Nanobody mutants against a Woesebacteria ATPase domain protein

The target was the histidine kinase/HSP90-like ATPase domain-containing protein from Candidatus Woesebacteria.

Target sequence: MNDSLTEAKNWAVSLTPLEPNQKHYCKTRDIFQARLEHFKDEMIKSVGENTASLITAVAGEIGNNSFDHNLGNWPDILGIYFSYSLTQKRIILADRGLGILATLKKVKPQLTDHKEALKTAFTETISGRAPENRGNGLKFVRKVITENSLRLSFQTGNALLQLKDQDVSMKIEETEDKMRGCLAVIEY

Starting nanobody, numbered sequentially along the chain: QVQLQESGGGLVQAGGSLRLSCAASGSSFIFFAMDWDRQAPGKQRELVATIIIGRKPYYADSVKGRFTISRDNAKNTVYLQMNSLKPEDTAVYYCNAEAFAGDDDIDVYWGQGTQVTVSS

A model of the two together, with the target as the first chain:
Amino acid sequence: MNDSLTEAKNWAVSLTPLEPNQKHYCKTRDIFQARLEHFKDEMIKSVGENTASLITAVAGEIGNNSFDHNLGNWPDILGIYFSYSLTQKRIILADRGLGILATLKKVKPQLTDHKEALKTAFTETISGRAPENRGNGLKFVRKVITENSLRLSFQTGNALLQLKDQDVSMKIEETEDKMRGCLAVIEY
Amino acid sequence: QVQLQESGGGLVQAGGSLRLSCAASGSSFIFFAMDWDRQAPGKQRELVATIIIGRKPYYADSVKGRFTISRDNAKNTVYLQMNSLKPEDTAVYYCNAEAFAGDDDIDVYWGQGTQVTVSS
Repeated sequence: MNDSLTEAKNWAVSLTPLEPNQKHYCKTRDIFQARLEHFKDEMIKSVGENTASLITAVAGEIGNNSFDHNLGNWPDILGIYFSYSLTQKRIILADRGLGILATLKKVKPQLTDHKEALKTAFTETISGRAPENRGNGLKFVRKVITENSLRLSFQTGNALLQLKDQDVSMKIEETEDKMRGCLAVIEY
Repeated sequence: QVQLQESGGGLVQAGGSLRLSCAASGSSFIFFAMDWDRQAPGKQRELVATIIIGRKPYYADSVKGRFTISRDNAKNTVYLQMNSLKPEDTAVYYCNAEAFAGDDDIDVYWGQGTQVTVSS
């Protein structure tokens, strides 16, 4: 199967550091932002400005986190995988960055487990000084997903979070496959 | 059928300048992003500069301050002004362009490349 989800997953878990399909490869934050803005403009035509703005804000936070936490320190392949389908109502984001555990250890050095790190990223406010503290936009992502008719799948390391509308608890599963970075799927 | 054609490469002494051009033909639309990449012998291709409509140009650290990317939308052409050239700038330089295609696709185009050789 050669769909974008299979492509992104294979890229994220691969031991071979090759660039992904260029149609979905954003080497820089600016290319990601330009493609995201176009996607929003196209979505507005079908779901309206308010819904399109929420969906693109979620995708934007996830994609910008990849750049915020890896710029200048990408382990092998810089940038992100970013694809979307207006027909399937699905967004896919992936990176080969440091991953959530390594990133959060910089402010919570006691974390040693991918599942703990993932739970922390989506539930806790990272202590910081406004307005420059944008290190944990994933709490905002959880809020938008759970308060709207949206779904999110998010994997880092061997930890997988699945969130949907009205979830009140955090269920994080362990996966058999493993990645260093992140893979996110948003469905609306 | 869209085609990108680079020109302006050649042999130049260290410290010299060259101006690369990349002209698009077969398109009536404006590309949202145009890049210059380069590949030196035995090395991986690397991004040199990017110009995106409505945004500041991006430059790789190795060329920042020496190279300038610009575009002429009326001519569907992107340029790379290369000043203070160094032997390590020797590479094949490729033009790349991206256009939005329909509602959820992106078309990507590459040129054939133009050789730049900087002698010491």

All structures and outcomes here were computed, with each design judged at its predicted interface, and none was measured.

The first mutant combined the CDR3 swaps D103->E, D107->E and V108->P, and ranked far lower than the starting design, which remained the incumbent. D103 had rested against target L86 and V108 against target Q22, while D107 only grazed target K23. The mutant had no reliable predicted pose, so the contacts could not show which swap was responsible.

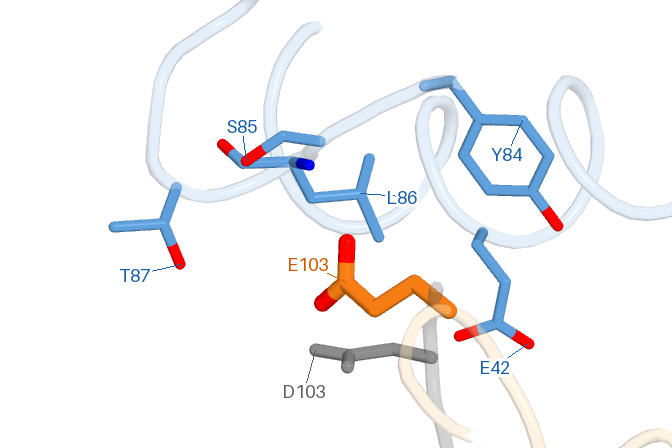
D103->E laid onto the earlier pose near target E42 and Y84 to T87, with the old side chain gray, the new one orange and target residues blue. Only one of the repeated predictions is pictured each time, with dashes for its possible hydrogen bonds; a bond that most other predictions lack is treated as absent in the text.

A33->L in CDR1, with I52->V and R55->N in CDR2, came out behind in the prediction. L33 packed against target I31, which alanine had hardly reached, and V52 kept the contacts with target D30 and I31. The short, neutral N55 still touched D30, but lost arginine's packing on target Q33 and its salt bridges to D30 and E37. That lost charge pairing was the likeliest cost.

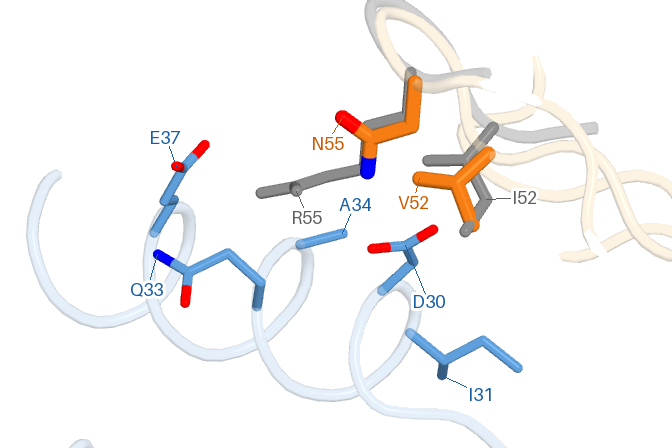
I52->V and R55->N beside target D30, I31, Q33, A34 and E37.

With K56->G in CDR2, predicted affinity was essentially unchanged, and the incumbent stayed. Lysine and glycine alike only brushed target D30, suggesting that this side chain contributed little.

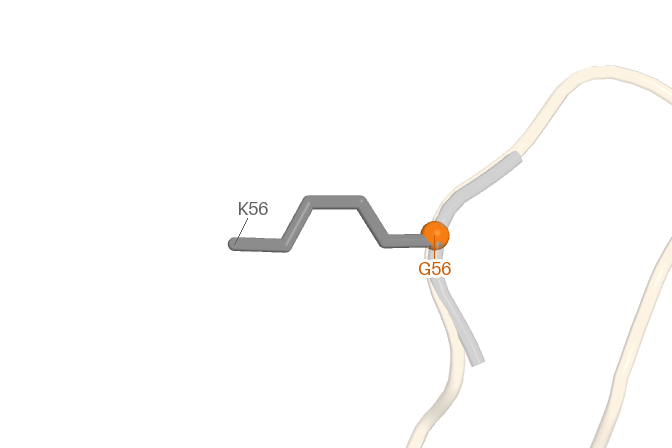
K56->G, with no target residue close enough to be drawn.

Predicted binding was much weaker for I52->A, D103->E and D105->Y, a mutant that could not be placed with confidence. Alanine shortened the side chain that had lain against target D30 and I31, and E103 lengthened the one beside target L86. Tyrosine removed the charge that D105 had paired with target K23. The effects could not be separated.

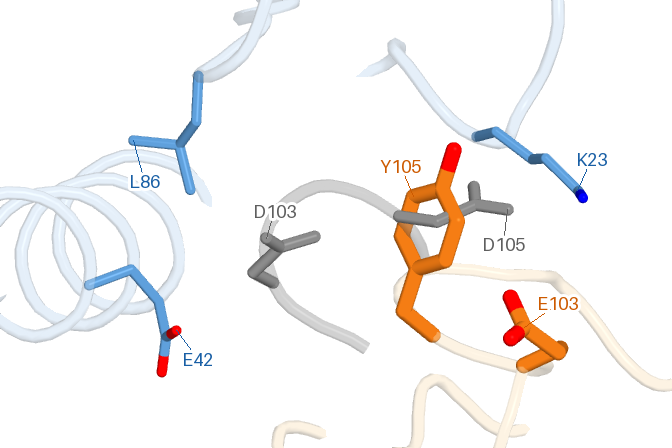
D103->E and D105->Y laid onto the earlier pose near target K23, E42 and L86.

The single CDR3 swap I106->E ranked far lower and left no dependable pose. Isoleucine had packed against R35 on the target helix. A glutamate might seem a natural partner for arginine, but binder E98 already formed a salt bridge with R35. The swap may have traded useful nonpolar bulk for surplus charge in an already acidic loop.

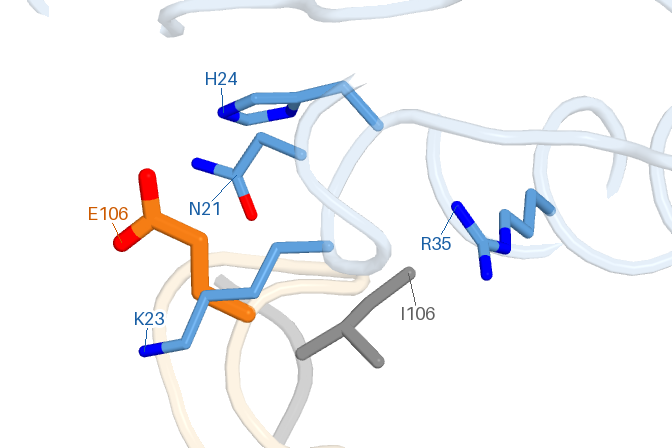
I106->E laid onto the earlier pose near target N21, K23, H24 and R35.

F100->L with D107->Y, both in CDR3, came out far behind in the prediction, again with an uncertain pose. The F100 ring had lain against target R35 and H38, side chains that pack well with a flat aromatic face. Leucine lacked that face, although the bulky tyrosine replacing D107 at the fringe of target K23 could also have been the cause.

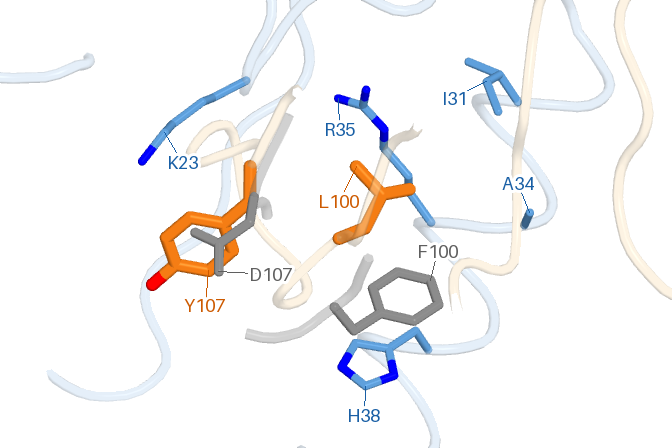
F100->L and D107->Y laid onto the earlier pose near target K23, I31, A34, R35 and H38.

For R55->M, G102->F and D105->R, predicted affinity was much lower. No trustworthy pose emerged, but each swap carried a plausible cost. Methionine could not form the salt bridges to target D30 and E37, phenylalanine added bulk where glycine had skimmed target H38, and arginine put a like charge where D105 had paired with target K23.

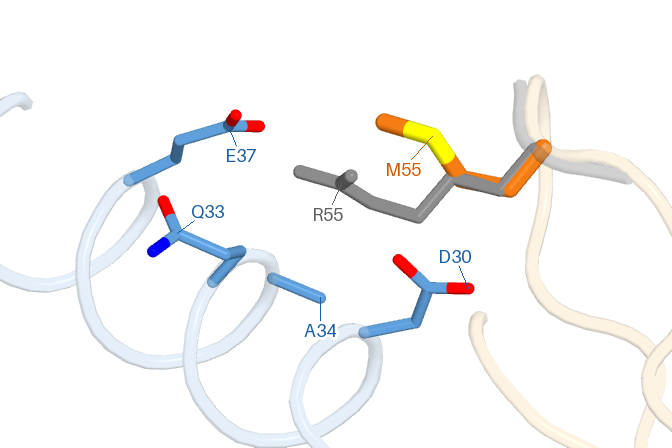
R55->M laid onto the earlier pose beside target D30, Q33, A34 and E37.

Y58->R in CDR2 ranked lower than the incumbent. The arginine gave up tyrosine's packing on target T28 and formed a salt bridge with target D30. Meanwhile binder R55 lost its own bridge to D30, and framework D37 lost its bridge to target K27. The new arginine appeared to compete for an acid that already had a partner.

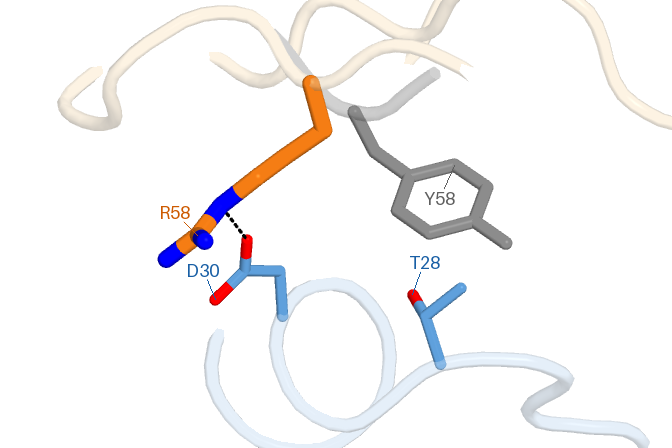
Y58->R beside target T28 and D30.

A33->L with D103->E came out ahead of the starting design in the prediction and became the incumbent. Leucine turned alanine's glancing contact with target I31 into real hydrophobic packing, while E103 lay against target L86 as aspartate had. The added packing was the more evident explanation, though neither swap was tested alone. Both had appeared in lower-ranked mutants, which now seemed to have suffered from their other swaps.

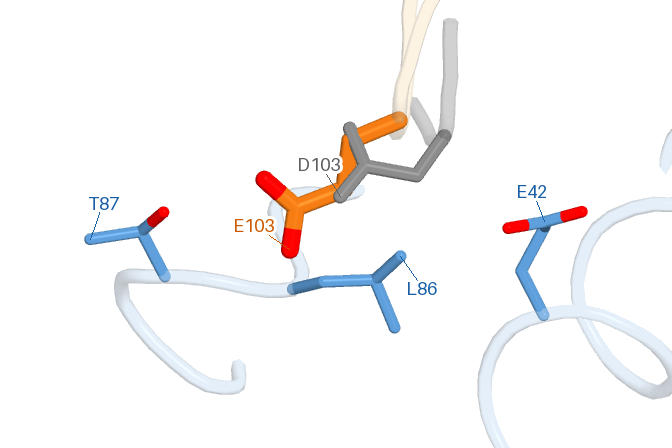
D103->E near target E42, L86 and T87.

On this background, predicted binding was stronger with I52->V, and the swap was carried forward. Valine kept isoleucine's packing on target D30 and I31, and over in CDR3 the backbone of G102 gained a hydrogen bond to target H38. The slightly smaller side chain may have let the nanobody settle better against the helix. The result also pointed to R55->N as the liability in the second mutant.

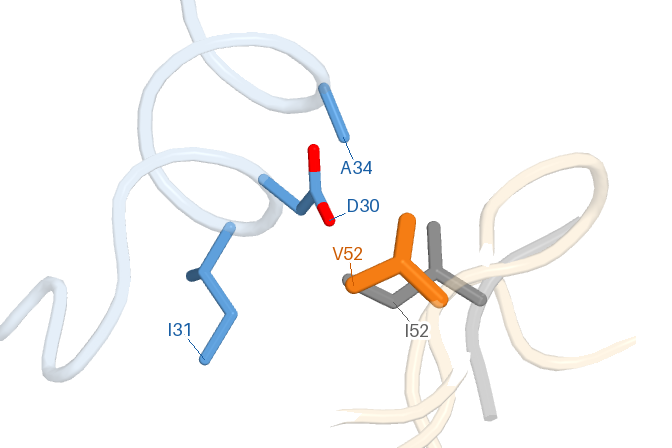
I52->V beside target D30, I31 and A34.

N96->R, at the base of CDR3, ranked far lower and had no reliable pose. Asparagine had made a hydrogen bond to target Q22. Arginine can donate hydrogen bonds too, but it was probably too long for this spot, and its charge may have been unwelcome near target R35.

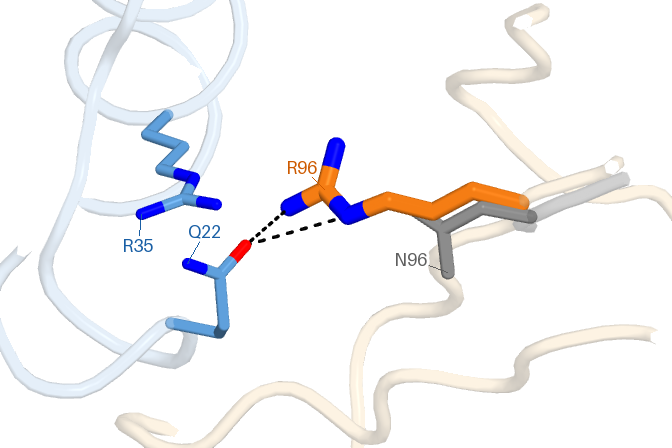
N96->R near target Q22 and R35.

Predicted affinity was higher for S28->T in CDR1 with G102->P and V108->I in CDR3, and this mutant became the incumbent. Binder position 28 made no lasting contact before or after. I108 extended valine's packing on target Q22 to K23 as well. Proline gave up the backbone hydrogen bond to target H38, but may have stiffened the loop. Nearby, binder D104 regained packing on target L86, while binder E103 left both L86 and an unfavorable position close to the like-charged target E42. Better packing and less repulsion could both have helped, and no single swap could be credited.

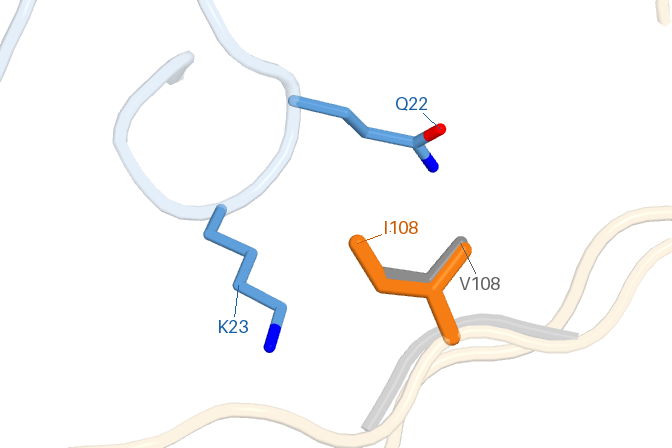
V108->I beside target Q22 and K23.

R55->K, Y58->G and F100->Y together came out far behind in the prediction. Lysine still touched target D30 and paired with E37, but lost the salt bridge to D30 that arginine's broader charged group had made. Glycine gave up the packing on target T28. Y100 kept target H38 and gained a hydrogen bond to the backbone of target A34, but no longer lay against R35, and binder F32 lost its contact with A34. The new bond evidently did not make up for these losses.

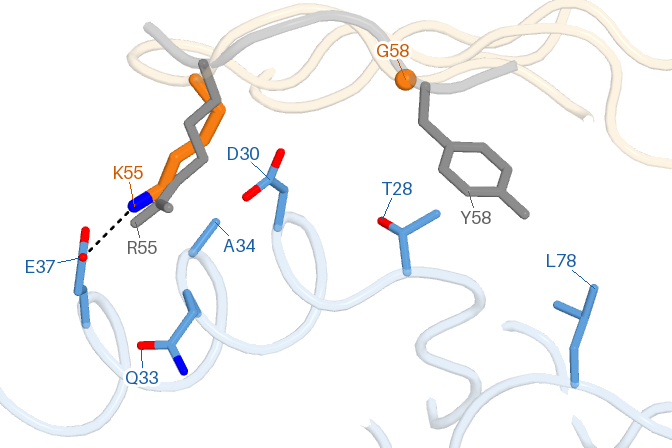
R55->K and Y58->G near target T28, D30, Q33, A34 and E37.

With R55->F and D105->V, predicted binding was much weaker. Phenylalanine packed on target D30 and Q33 but could not replace the salt bridges to D30 and E37. Valine scarcely reached target K23, with which aspartate had both packed and paired. Binder D104 also lost its hydrogen bond to the backbone of target L86. Nonpolar side chains seemed poor substitutes for these charge pairs.

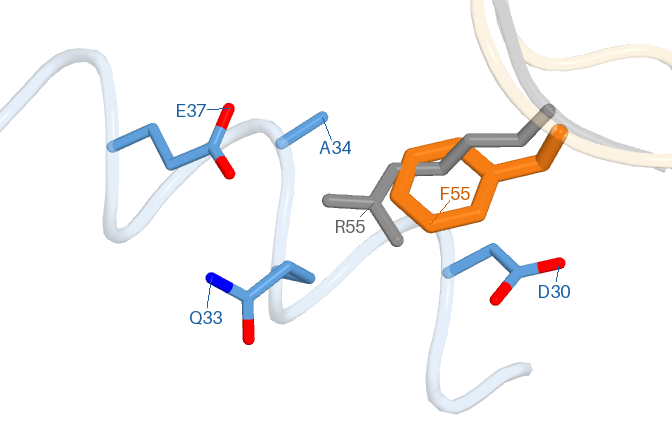
R55->F beside target D30, Q33, A34 and E37.

The lone CDR3 swap D104->P ranked far lower, and its pose was uncertain. Aspartate had packed along target Y84 and S85 in a strand and L86 just beyond, and had hydrogen-bonded to the L86 backbone. Proline lacked the polar side chain and restricted the loop's shape, either of which could have undone this anchor.

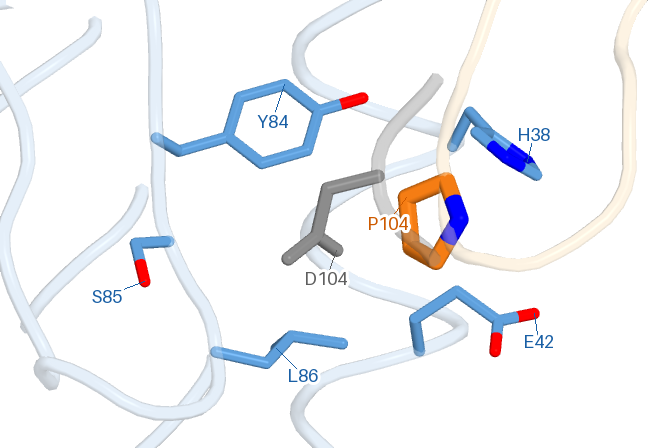
D104->P laid near target H38, E42, Y84, S85 and L86.

Predicted affinity was much lower for N96->H with I108->T, which also yielded no dependable pose. Histidine put a bulkier ring where asparagine had hydrogen-bonded to target Q22, and threonine offered less nonpolar surface to target Q22 and K23. The outcome fitted the earlier sign that position 96 had little room, though either swap could have been responsible.

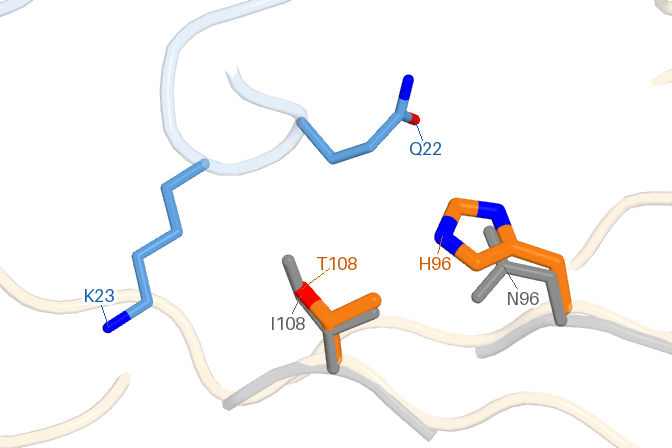
I108->T and N96->H near target Q22 and K23.

The best design overall carried S28->T, A33->L, I52->V, G102->P, D103->E and V108->I. It ranked far higher than the starting design and had a confidently predicted interface.

Final sequence: QVQLQESGGGLVQAGGSLRLSCAASGSTFIFFLMDWDRQAPGKQRELVATIVIGRKPYYADSVKGRFTISRDNAKNTVYLQMNSLKPEDTAVYYCNAEAFAPEDDIDIYWGQGTQVTVSS

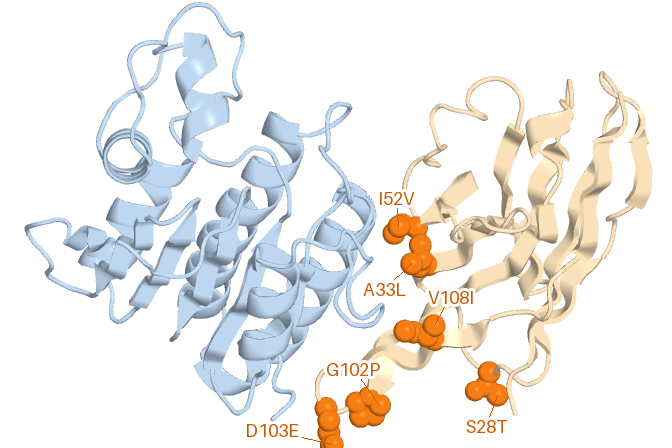
The final complex, with the target pale blue, the binder pale orange and the side chains that differ from the start as orange spheres.

Along the target helix, the predictions favored modest hydrophobic side chains, with binder L33 and V52 against I31, and aromatic rings, with binder F32 against A34 and R35 and binder F100 against R35 and H38. Charge pairs accompanied this packing: binder R55 with target D30 and E37, binder E98 with R35, binder D105 with K23, and framework D37 with K27. Every mutant that replaced R55 or D105 ranked lower, though always with other swaps present.

At the target loop carrying Q22 and K23, the predictions favored a small polar residue at binder position 96 and nonpolar bulk at 108, with framework W110 also holding Q22. Binder Y58 covered target T28, and binder D104 anchored CDR3 at target Y84 to L86. Binder position 56 tolerated glycine. The changes to avoid, according to the predictions, were a competing arginine at 58, a bulky residue at 96, proline at 104, an acid at 106, and swaps that gave up an established salt bridge.